The target is the Inhibitor I9 domain-containing protein from Trichosporon asahii var. asahii.

Target sequence: MGDNQSAAGVNAADITGVIKFKKDASPESKQKTLDQIKKDGGKILKDDNVNNPIFSYAVAEISPDQFKNLSQSCADGHDCLDRVEEDKTMSI

Starting minibinder sequence: EDLYEKLPKEFREVVEKFIKENPSSEIAKDIKEKIELRFSAKNKDKFYAKFNEIKEQKGEFSTADLIELLEALQ

Here is the predicted structure of the unmutated complex.
Amino acid sequence: MGDNQSAAGVNAADITGVIKFKKDASPESKQKTLDQIKKDGGKILKDDNVNNPIFSYAVAEISPDQFKNLSQSCADGHDCLDRVEEDKTMSI
Amino acid sequence: EDLYEKLPKEFREVVEKFIKENPSSEIAKDIKEKIELRFSAKNKDKFYAKFNEIKEQKGEFSTADLIELLEALQ
Repeated sequence: MGDNQSAAGVNAADITGVIKFKKDASPESKQKTLDQIKKDGGKILKDDNVNNPIFSYAVAEISPDQFKNLSQSCADGHDCLDRVEEDKTMSI
Repeated sequence: EDLYEKLPKEFREVVEKFIKENPSSEIAKDIKEKIELRFSAKNKDKFYAKFNEIKEQKGEFSTADLIELLEALQ
């Protein structure tokens, strides 16, 4: 058995996070942040509003540890990230 | 008295319940404030259409859905 068993990906249900960027962050800094998220194992689900002047954001699937680290970075004054929150749902 | 109540009552109740159930969500509070500032007679029909679409298709609202409602208020 030479194949890696990680294909069992039982934790495919990472946290879906809404990643809000600072209004004055440059497009380059936002893209670097998204690239770092991908490099750390995150999956970008939506990035077509990253430079939206009304609400600059992306949506990503990330691990719980990555979510915690990103949230802490926001609290510590990240240059680019404003806030990261779980994309929670409510029944009507 | 009604001068300060522009948003549809049904939407206000949904978003207030969302915030009450998710008190740590600053994004939801920010979106609510932005919607309140932008909501007008000019864009209310687009807002209602999107709000009802989400209700009919999903029966639930997420943070991402609230952002889409804000985007409808161009």

Every structure and effect on binding described here is a computed estimate, presumably reasonable but not measured.

## Trial 1: Glu60Leu

Glu60, in the binder's strand, rests against target Thr89. In the prediction, variant Glu60Leu behaves as a binder equivalent to the starting design, which remains the template, the best design so far and the base for the next substitution. The leucine lies against target Ser91 instead, apparently trading one contact for another of similar worth.

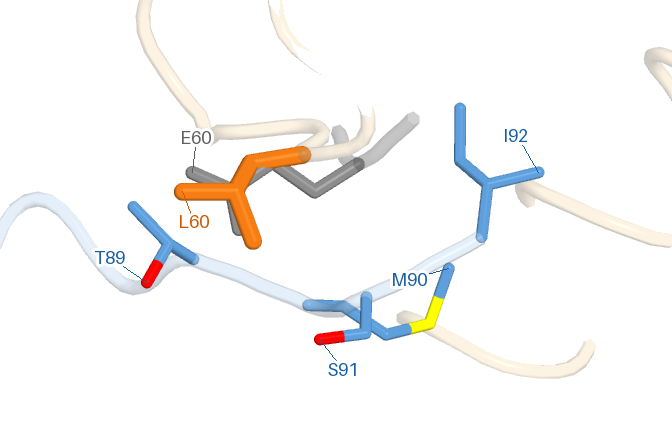
Glu60Leu beside target Thr89, Met90, Ser91 and Ile92, with the old side chain gray, the new one orange and target residues blue. Throughout, dashed lines are the polar contacts of just the one model drawn; a bond that most other predictions lack is treated as absent in the text.

## Trial 2: Phe61Ile

Phe61, also in the binder's strand, pairs its backbone with that of target Met90 and touches target Ile92. Set against the template, the Phe61Ile variant is predicted to bind better. Isoleucine keeps both interactions and also packs against Met90, while binder Thr63 gains a hydrogen bond to the backbone of target Lys88. Side chains branched at the beta carbon favor extended backbones, so isoleucine may settle the strand pairing. Phe61Ile is carried forward.

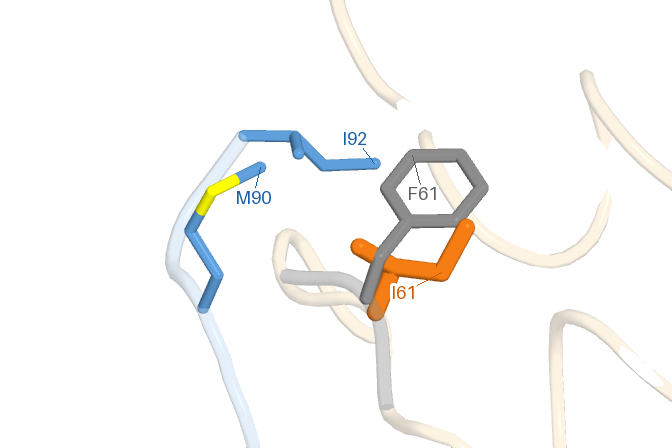
Phe61Ile with target Met90 and Ile92.

## Trial 3: Phe18Met

Phe18, in the binder's first helix, lies against target Lys88 and Met90. Phe18Met is likely a setback for predicted binding. Methionine keeps Met90 but exchanges Lys88 for target Thr89. Binder Glu10, Val14 and Phe51 gain contacts, yet those that arrived with Ile61 disappear, and binder Leu70 leaves target Phe55. The rigid ring may brace this region better than a flexible chain can. The template keeps Phe18.

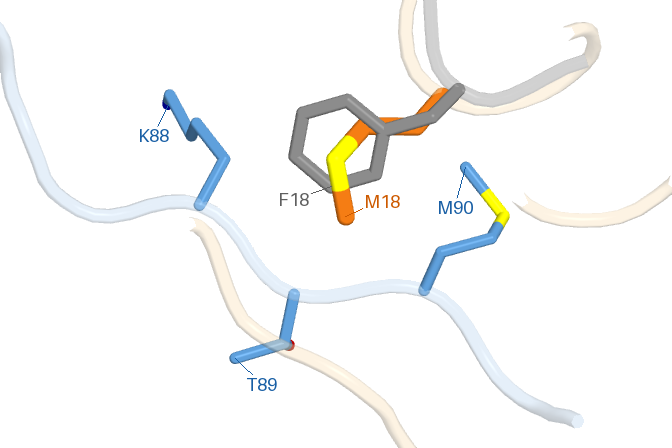
Phe18Met with target Lys88, Thr89 and Met90.

## Trial 4: Phe18Val

The same binder ring, spanning target Lys88 and Met90, is replaced by a small, branched side chain. The Phe18Val variant is expected to bind less tightly than the template. Valine reaches only Met90. Binder Ile61 again loses its packing against Met90, and binder Thr63 loses packing against target Asp87 and a hydrogen bond to Lys88. Together with methionine, this suggests that hydrophobicity cannot replace the ring's size and shape. Phe18 stays.

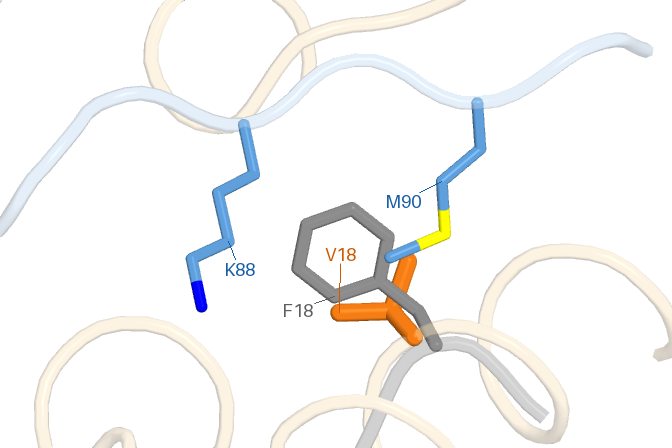
Phe18Val with target Lys88 and Met90.

## Trial 5: Ile61Leu

Binder Ile61 touches target Met90 and Ile92, and leucine moves its branch point one carbon outward. Comparing Ile61Leu with the template for predicted binding, the advantage goes to the template. The backbone bond to Met90 survives, but packing against it is lost, as are binder Asn22's contact with target Lys88 and a hydrogen bond from binder Thr63 to that lysine. New contacts from binder Phe18 and Phe51 do not appear to compensate. Since the two side chains are isomers, shape is the probable cause. Ile61 is retained.

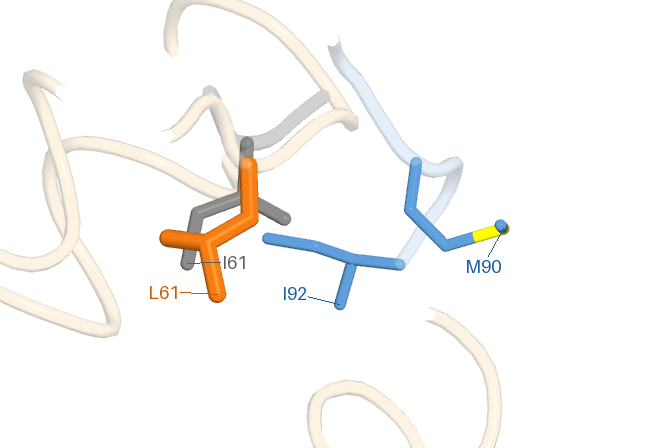
Ile61Leu with target Met90 and Ile92.

## Trial 6: Leu70Glu

Leu70, in the binder's fourth helix, sits against target Ile54 and Phe55. When Leu70Glu is applied, the hold on the target is predicted to weaken. Glutamate finds no lasting partner there. A carboxylate is costly to strip of water and offers little to an oily patch, which probably explains the loss. The template keeps Leu70.

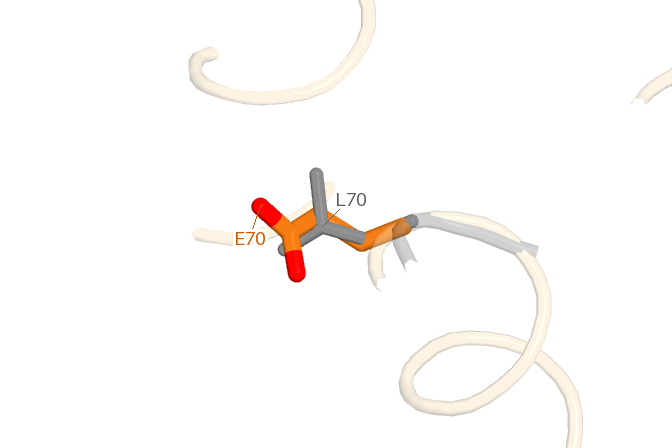
Leu70Glu, with the previous binder overlaid on the variant's pose.

## Trial 7: Ile61Val

This substitution shortens binder Ile61, which contacts target Met90 and Ile92, by one carbon. Variant Ile61Val is modelled as a binder equivalent to the template. Valine preserves the backbone bond and the packing against both residues, though binder Val14 slips away from Ile92. With valine matching isoleucine where leucine and phenylalanine fall short, beta branching seems to matter more than bulk. The template is unchanged.

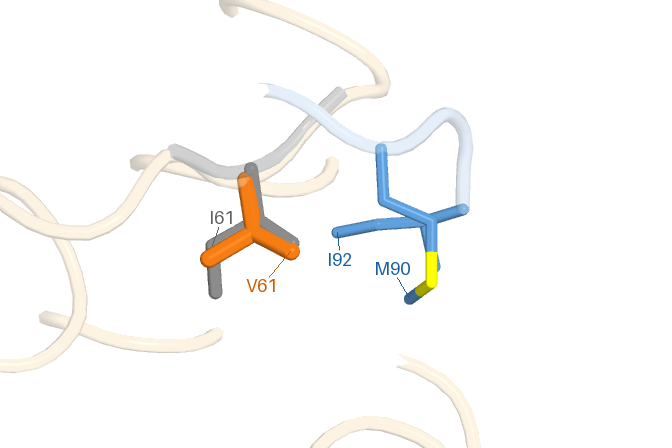
Ile61Val with target Met90 and Ile92.

## Trial 8: Glu71Tyr

Glu71, in the binder's fourth helix, hydrogen-bonds to target Asn49 and Tyr57. Weighed against the template, the Glu71Tyr variant has better computed binding. Tyrosine gives up those bonds, packs against target Asn49, Asn52 and Tyr57, and hydrogen-bonds to the backbone of target Phe55. Binder Glu68 takes over as a hydrogen-bond partner for Tyr57. The gain plausibly comes from a broad ring that covers this partly polar surface while still offering a hydroxyl. Glu71Tyr joins the template.

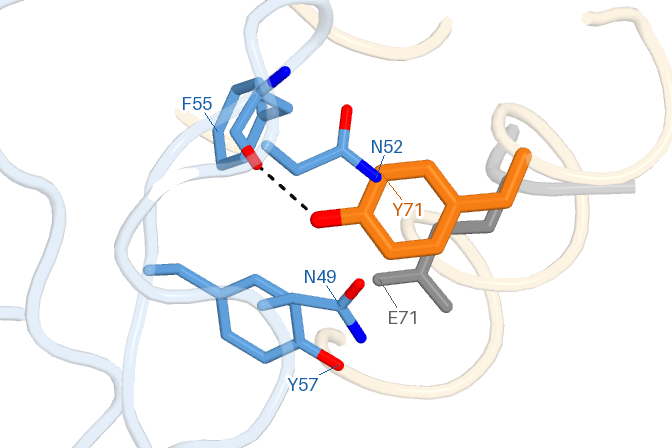
Glu71Tyr with target Asn49, Asn52, Phe55 and Tyr57.

## Trial 9: Glu26Tyr

Glu26, at the start of the binder's second helix, leans on target Arg83 and bonds through its backbone to target Glu85. The prediction marks Glu26Tyr as a likely setback. Tyrosine keeps both interactions, so the contacts alone do not explain the result. Losing a negative charge near the positive arginine is one possible cause. Glu26 stays.

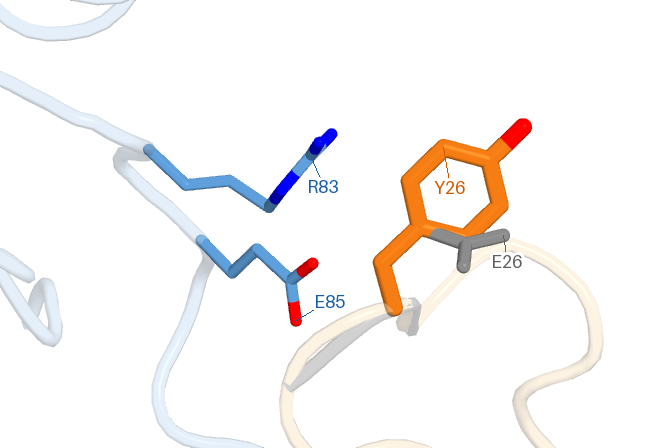
Glu26Tyr with target Arg83 and Glu85.

## Trial 10: Ser24Lys

Ser24, in the loop between the binder's first two helices, only grazes target Glu85. The Ser24Lys variant is expected to bind about as well as the template. Lys24 makes a hydrogen bond to target Arg83, but through its backbone, so the longer side chain seems to add little of its own. The substitution is not kept.

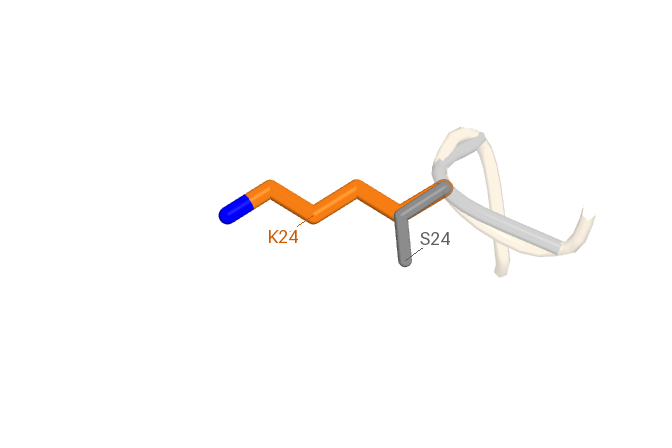
Close-up of Ser24Lys in the binder.

## Trial 11: Ser62Glu

Ser62, in the binder's strand, makes only faint contact with target Asp87, Lys88 and Thr89. Between Ser62Glu and the template, predicted binding favors the template. Glutamate places its negative charge close to Asp87, and binder Ala64 loses its backbone bond to that residue. Binder Thr63 exchanges packing on Asp87 for a hydrogen bond and loses a bond to the Lys88 backbone. Repulsion probably unsettles this network, outweighing a new contact between binder Tyr71 and target Ile54. Ser62 is retained.

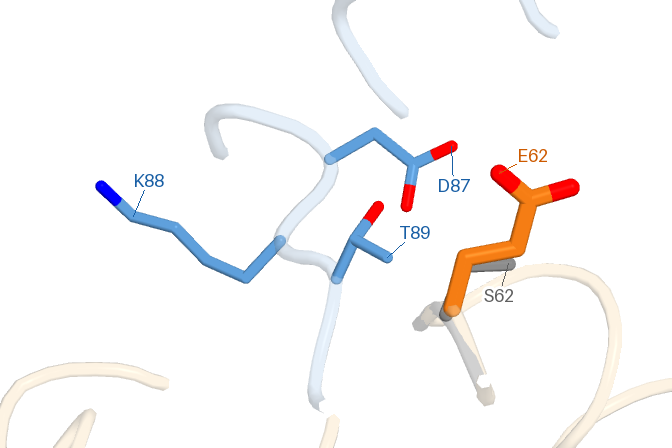
Ser62Glu with target Asp87, Lys88 and Thr89.

## Trial 12: Glu21Tyr

Glu21, in the binder's first helix, touches target Met90. With Glu21Tyr applied, modelled binding should persist essentially unchanged. Tyrosine also rests against Met90 and finds no further partner. The ring may be redundant because other binder residues already cover that methionine. The template keeps Glu21.

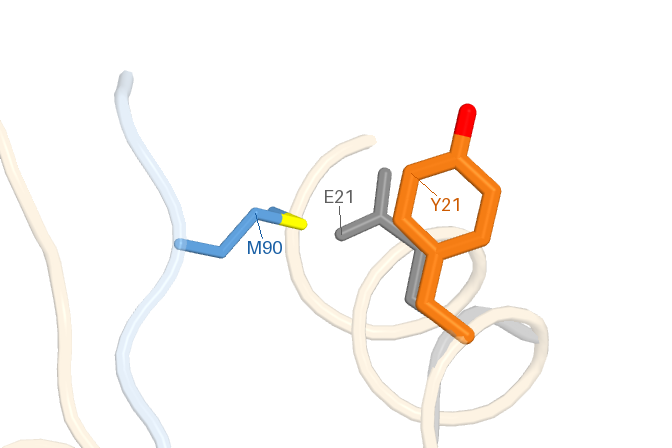
Glu21Tyr with target Met90.

## Trial 13: Glu21Asp

Here binder Glu21, lying against target Met90, is shortened while keeping its charge. Variant Glu21Asp behaves in the prediction much like the template. Aspartate scarcely reaches Met90, which suggests that this contact contributes little, whether made by glutamate or tyrosine. The template stands.

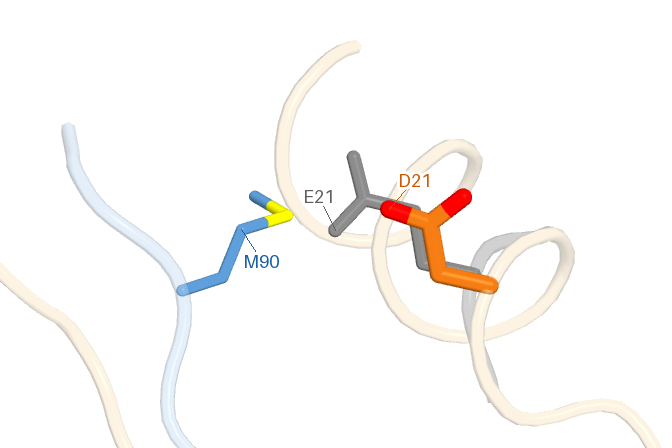
Glu21Asp with target Met90.

## Trial 14: Ala64Ile

Ala64, near the start of the binder's fourth helix, engages target Asp87 through a backbone hydrogen bond. The Ala64Ile variant is compared with the template, and its predicted binding is judged better. Isoleucine keeps the bond and adds packing against target Val18, Val59 and Asp87. It probably buries hydrophobic strand surface that alanine cannot reach, enough to outweigh a lost salt bridge between binder Glu68 and target Lys46. Ala64Ile is carried forward.

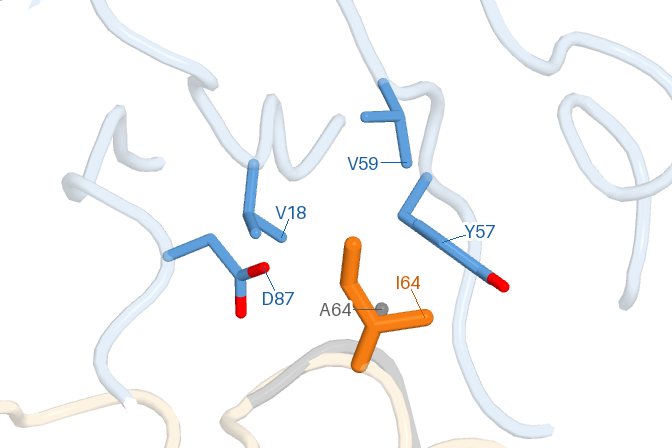
Ala64Ile with target Val18, Tyr57, Val59 and Asp87.

## Trial 15: Ile67Leu

Ile67, a turn further along the same binder helix, meets the rings of target Phe55 and Tyr57. Ile67Leu is predicted to be a wash. Leucine contacts both rings too, while binder Asp30 gains contact with Phe55 and binder Glu68 loses its hydrogen bond to Tyr57. This helical site seems less sensitive to branching than strand position 61. Ile67 stays.

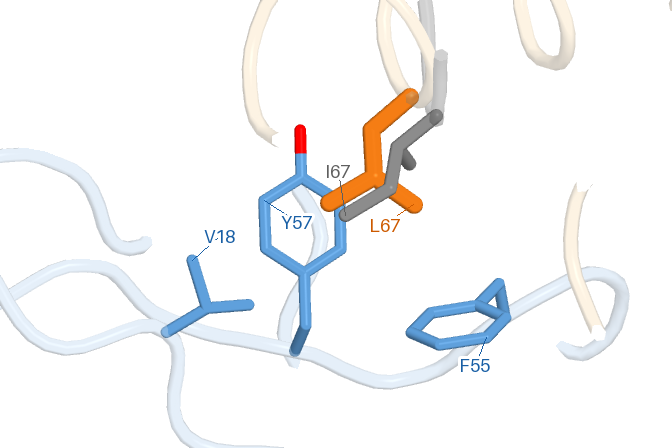
Ile67Leu with target Val18, Phe55 and Tyr57.

## Trial 16: Glu60Asp

Glu60 in the binder's strand, still against target Thr89, becomes the shorter acid. By computation, the Glu60Asp variant should bind about as tightly as the template. Aspartate keeps the Thr89 contact, and binder Val14 loses touch with target Ile92 at no evident cost. Side-chain length appears to matter little here, and the template is unchanged.

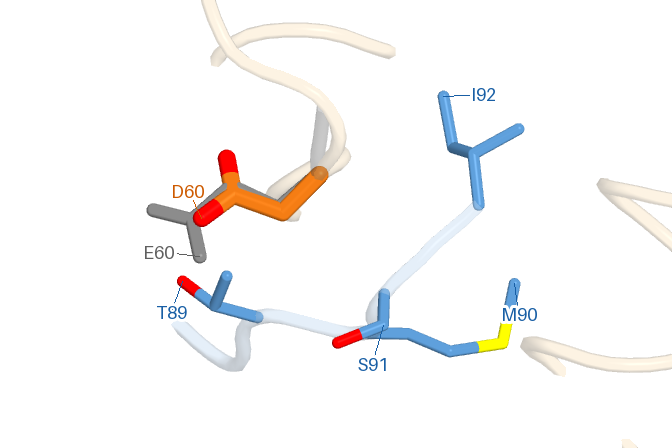
Glu60Asp with target Thr89, Met90, Ser91 and Ile92.

## Trial 17: Glu60Ser

Serine removes both the charge and much of the length with which binder Glu60 meets target Thr89. Glu60Ser versus the template is a tie in predicted binding. Serine merely brushes the target from Thr89 to Ile92. Since acidic, hydrophobic and small polar residues all fare alike, this side chain probably carries little of the interface. Glu60 is retained.

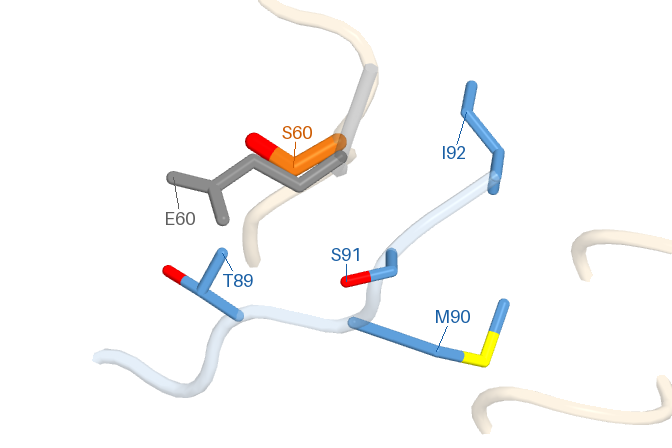
Glu60Ser with target Thr89, Met90, Ser91 and Ile92.

## Trial 18: Ser62Thr

Ser62 in the binder's strand, at the fringe of target Asp87, Lys88 and Thr89, gains a methyl group. When Ser62Thr is applied, binding is expected to stay about the same. Threonine packs against Thr89 without a clear benefit. Being small and neutral, it presumably avoids the conflict that glutamate has with Asp87. The template keeps Ser62.

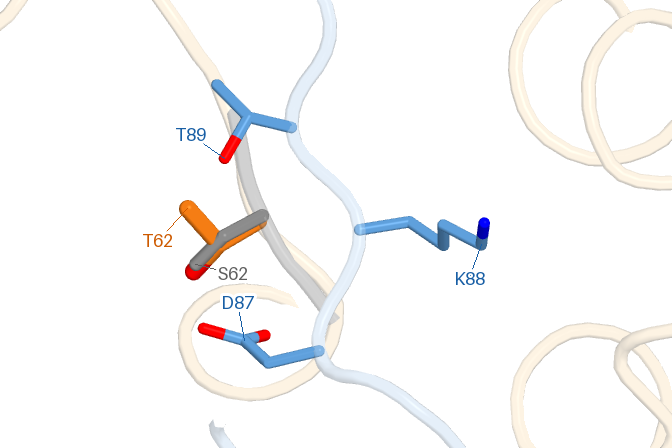
Ser62Thr with target Asp87, Lys88 and Thr89.

## The final design

The best design overall is Phe61Ile/Ala64Ile/Glu71Tyr. It is predicted to bind far better than the starting design, and its interface is modelled with confidence.

Final sequence: EDLYEKLPKEFREVVEKFIKENPSSEIAKDIKEKIELRFSAKNKDKFYAKFNEIKEQKGEISTIDLIELLYALQ

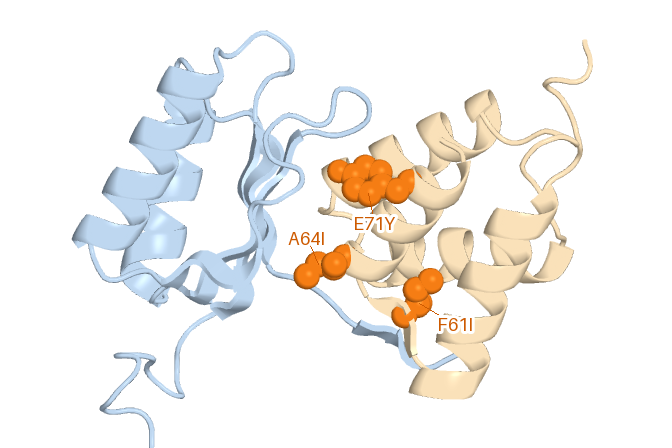
The whole final complex, with the target pale blue, the binder pale orange and the Phe61Ile/Ala64Ile/Glu71Tyr side chains as orange spheres.

## What the target wants from a binder

The predictions favor a binder that pairs with the target's C-terminal stretch, using the backbones of binder Gly59, Ile61, Thr63 and Ile64 to bond with target Ile92, Met90, Lys88 and Asp87, respectively. Binder position 61 does best with beta-branched isoleucine or valine, and position 18 with phenylalanine lying across target Lys88 and Met90.

Along the binder's fourth helix, they favor hydrophobic coverage: isoleucine at 64 for target Val18 and Val59, isoleucine or leucine at 67 for target Phe55 and Tyr57, and leucine at 70 for target Ile54. Tyrosine at 71 combines packing with a hydrogen bond to the target backbone. In the second helix, glutamate is preferred to tyrosine at 26, beside target Arg83. Binder Ile27 and Thr63 both make broad contact, though neither is varied here.

Binder positions 21, 24 and 60 tolerate the substitutions tried without predicted gain, and 62 accepts serine or threonine. The predictions advise against leucine or phenylalanine at 61, methionine or valine at 18, and an acidic side chain either at 62, beside target Asp87, or at 70, against the hydrophobic patch of target Ile54 and Phe55.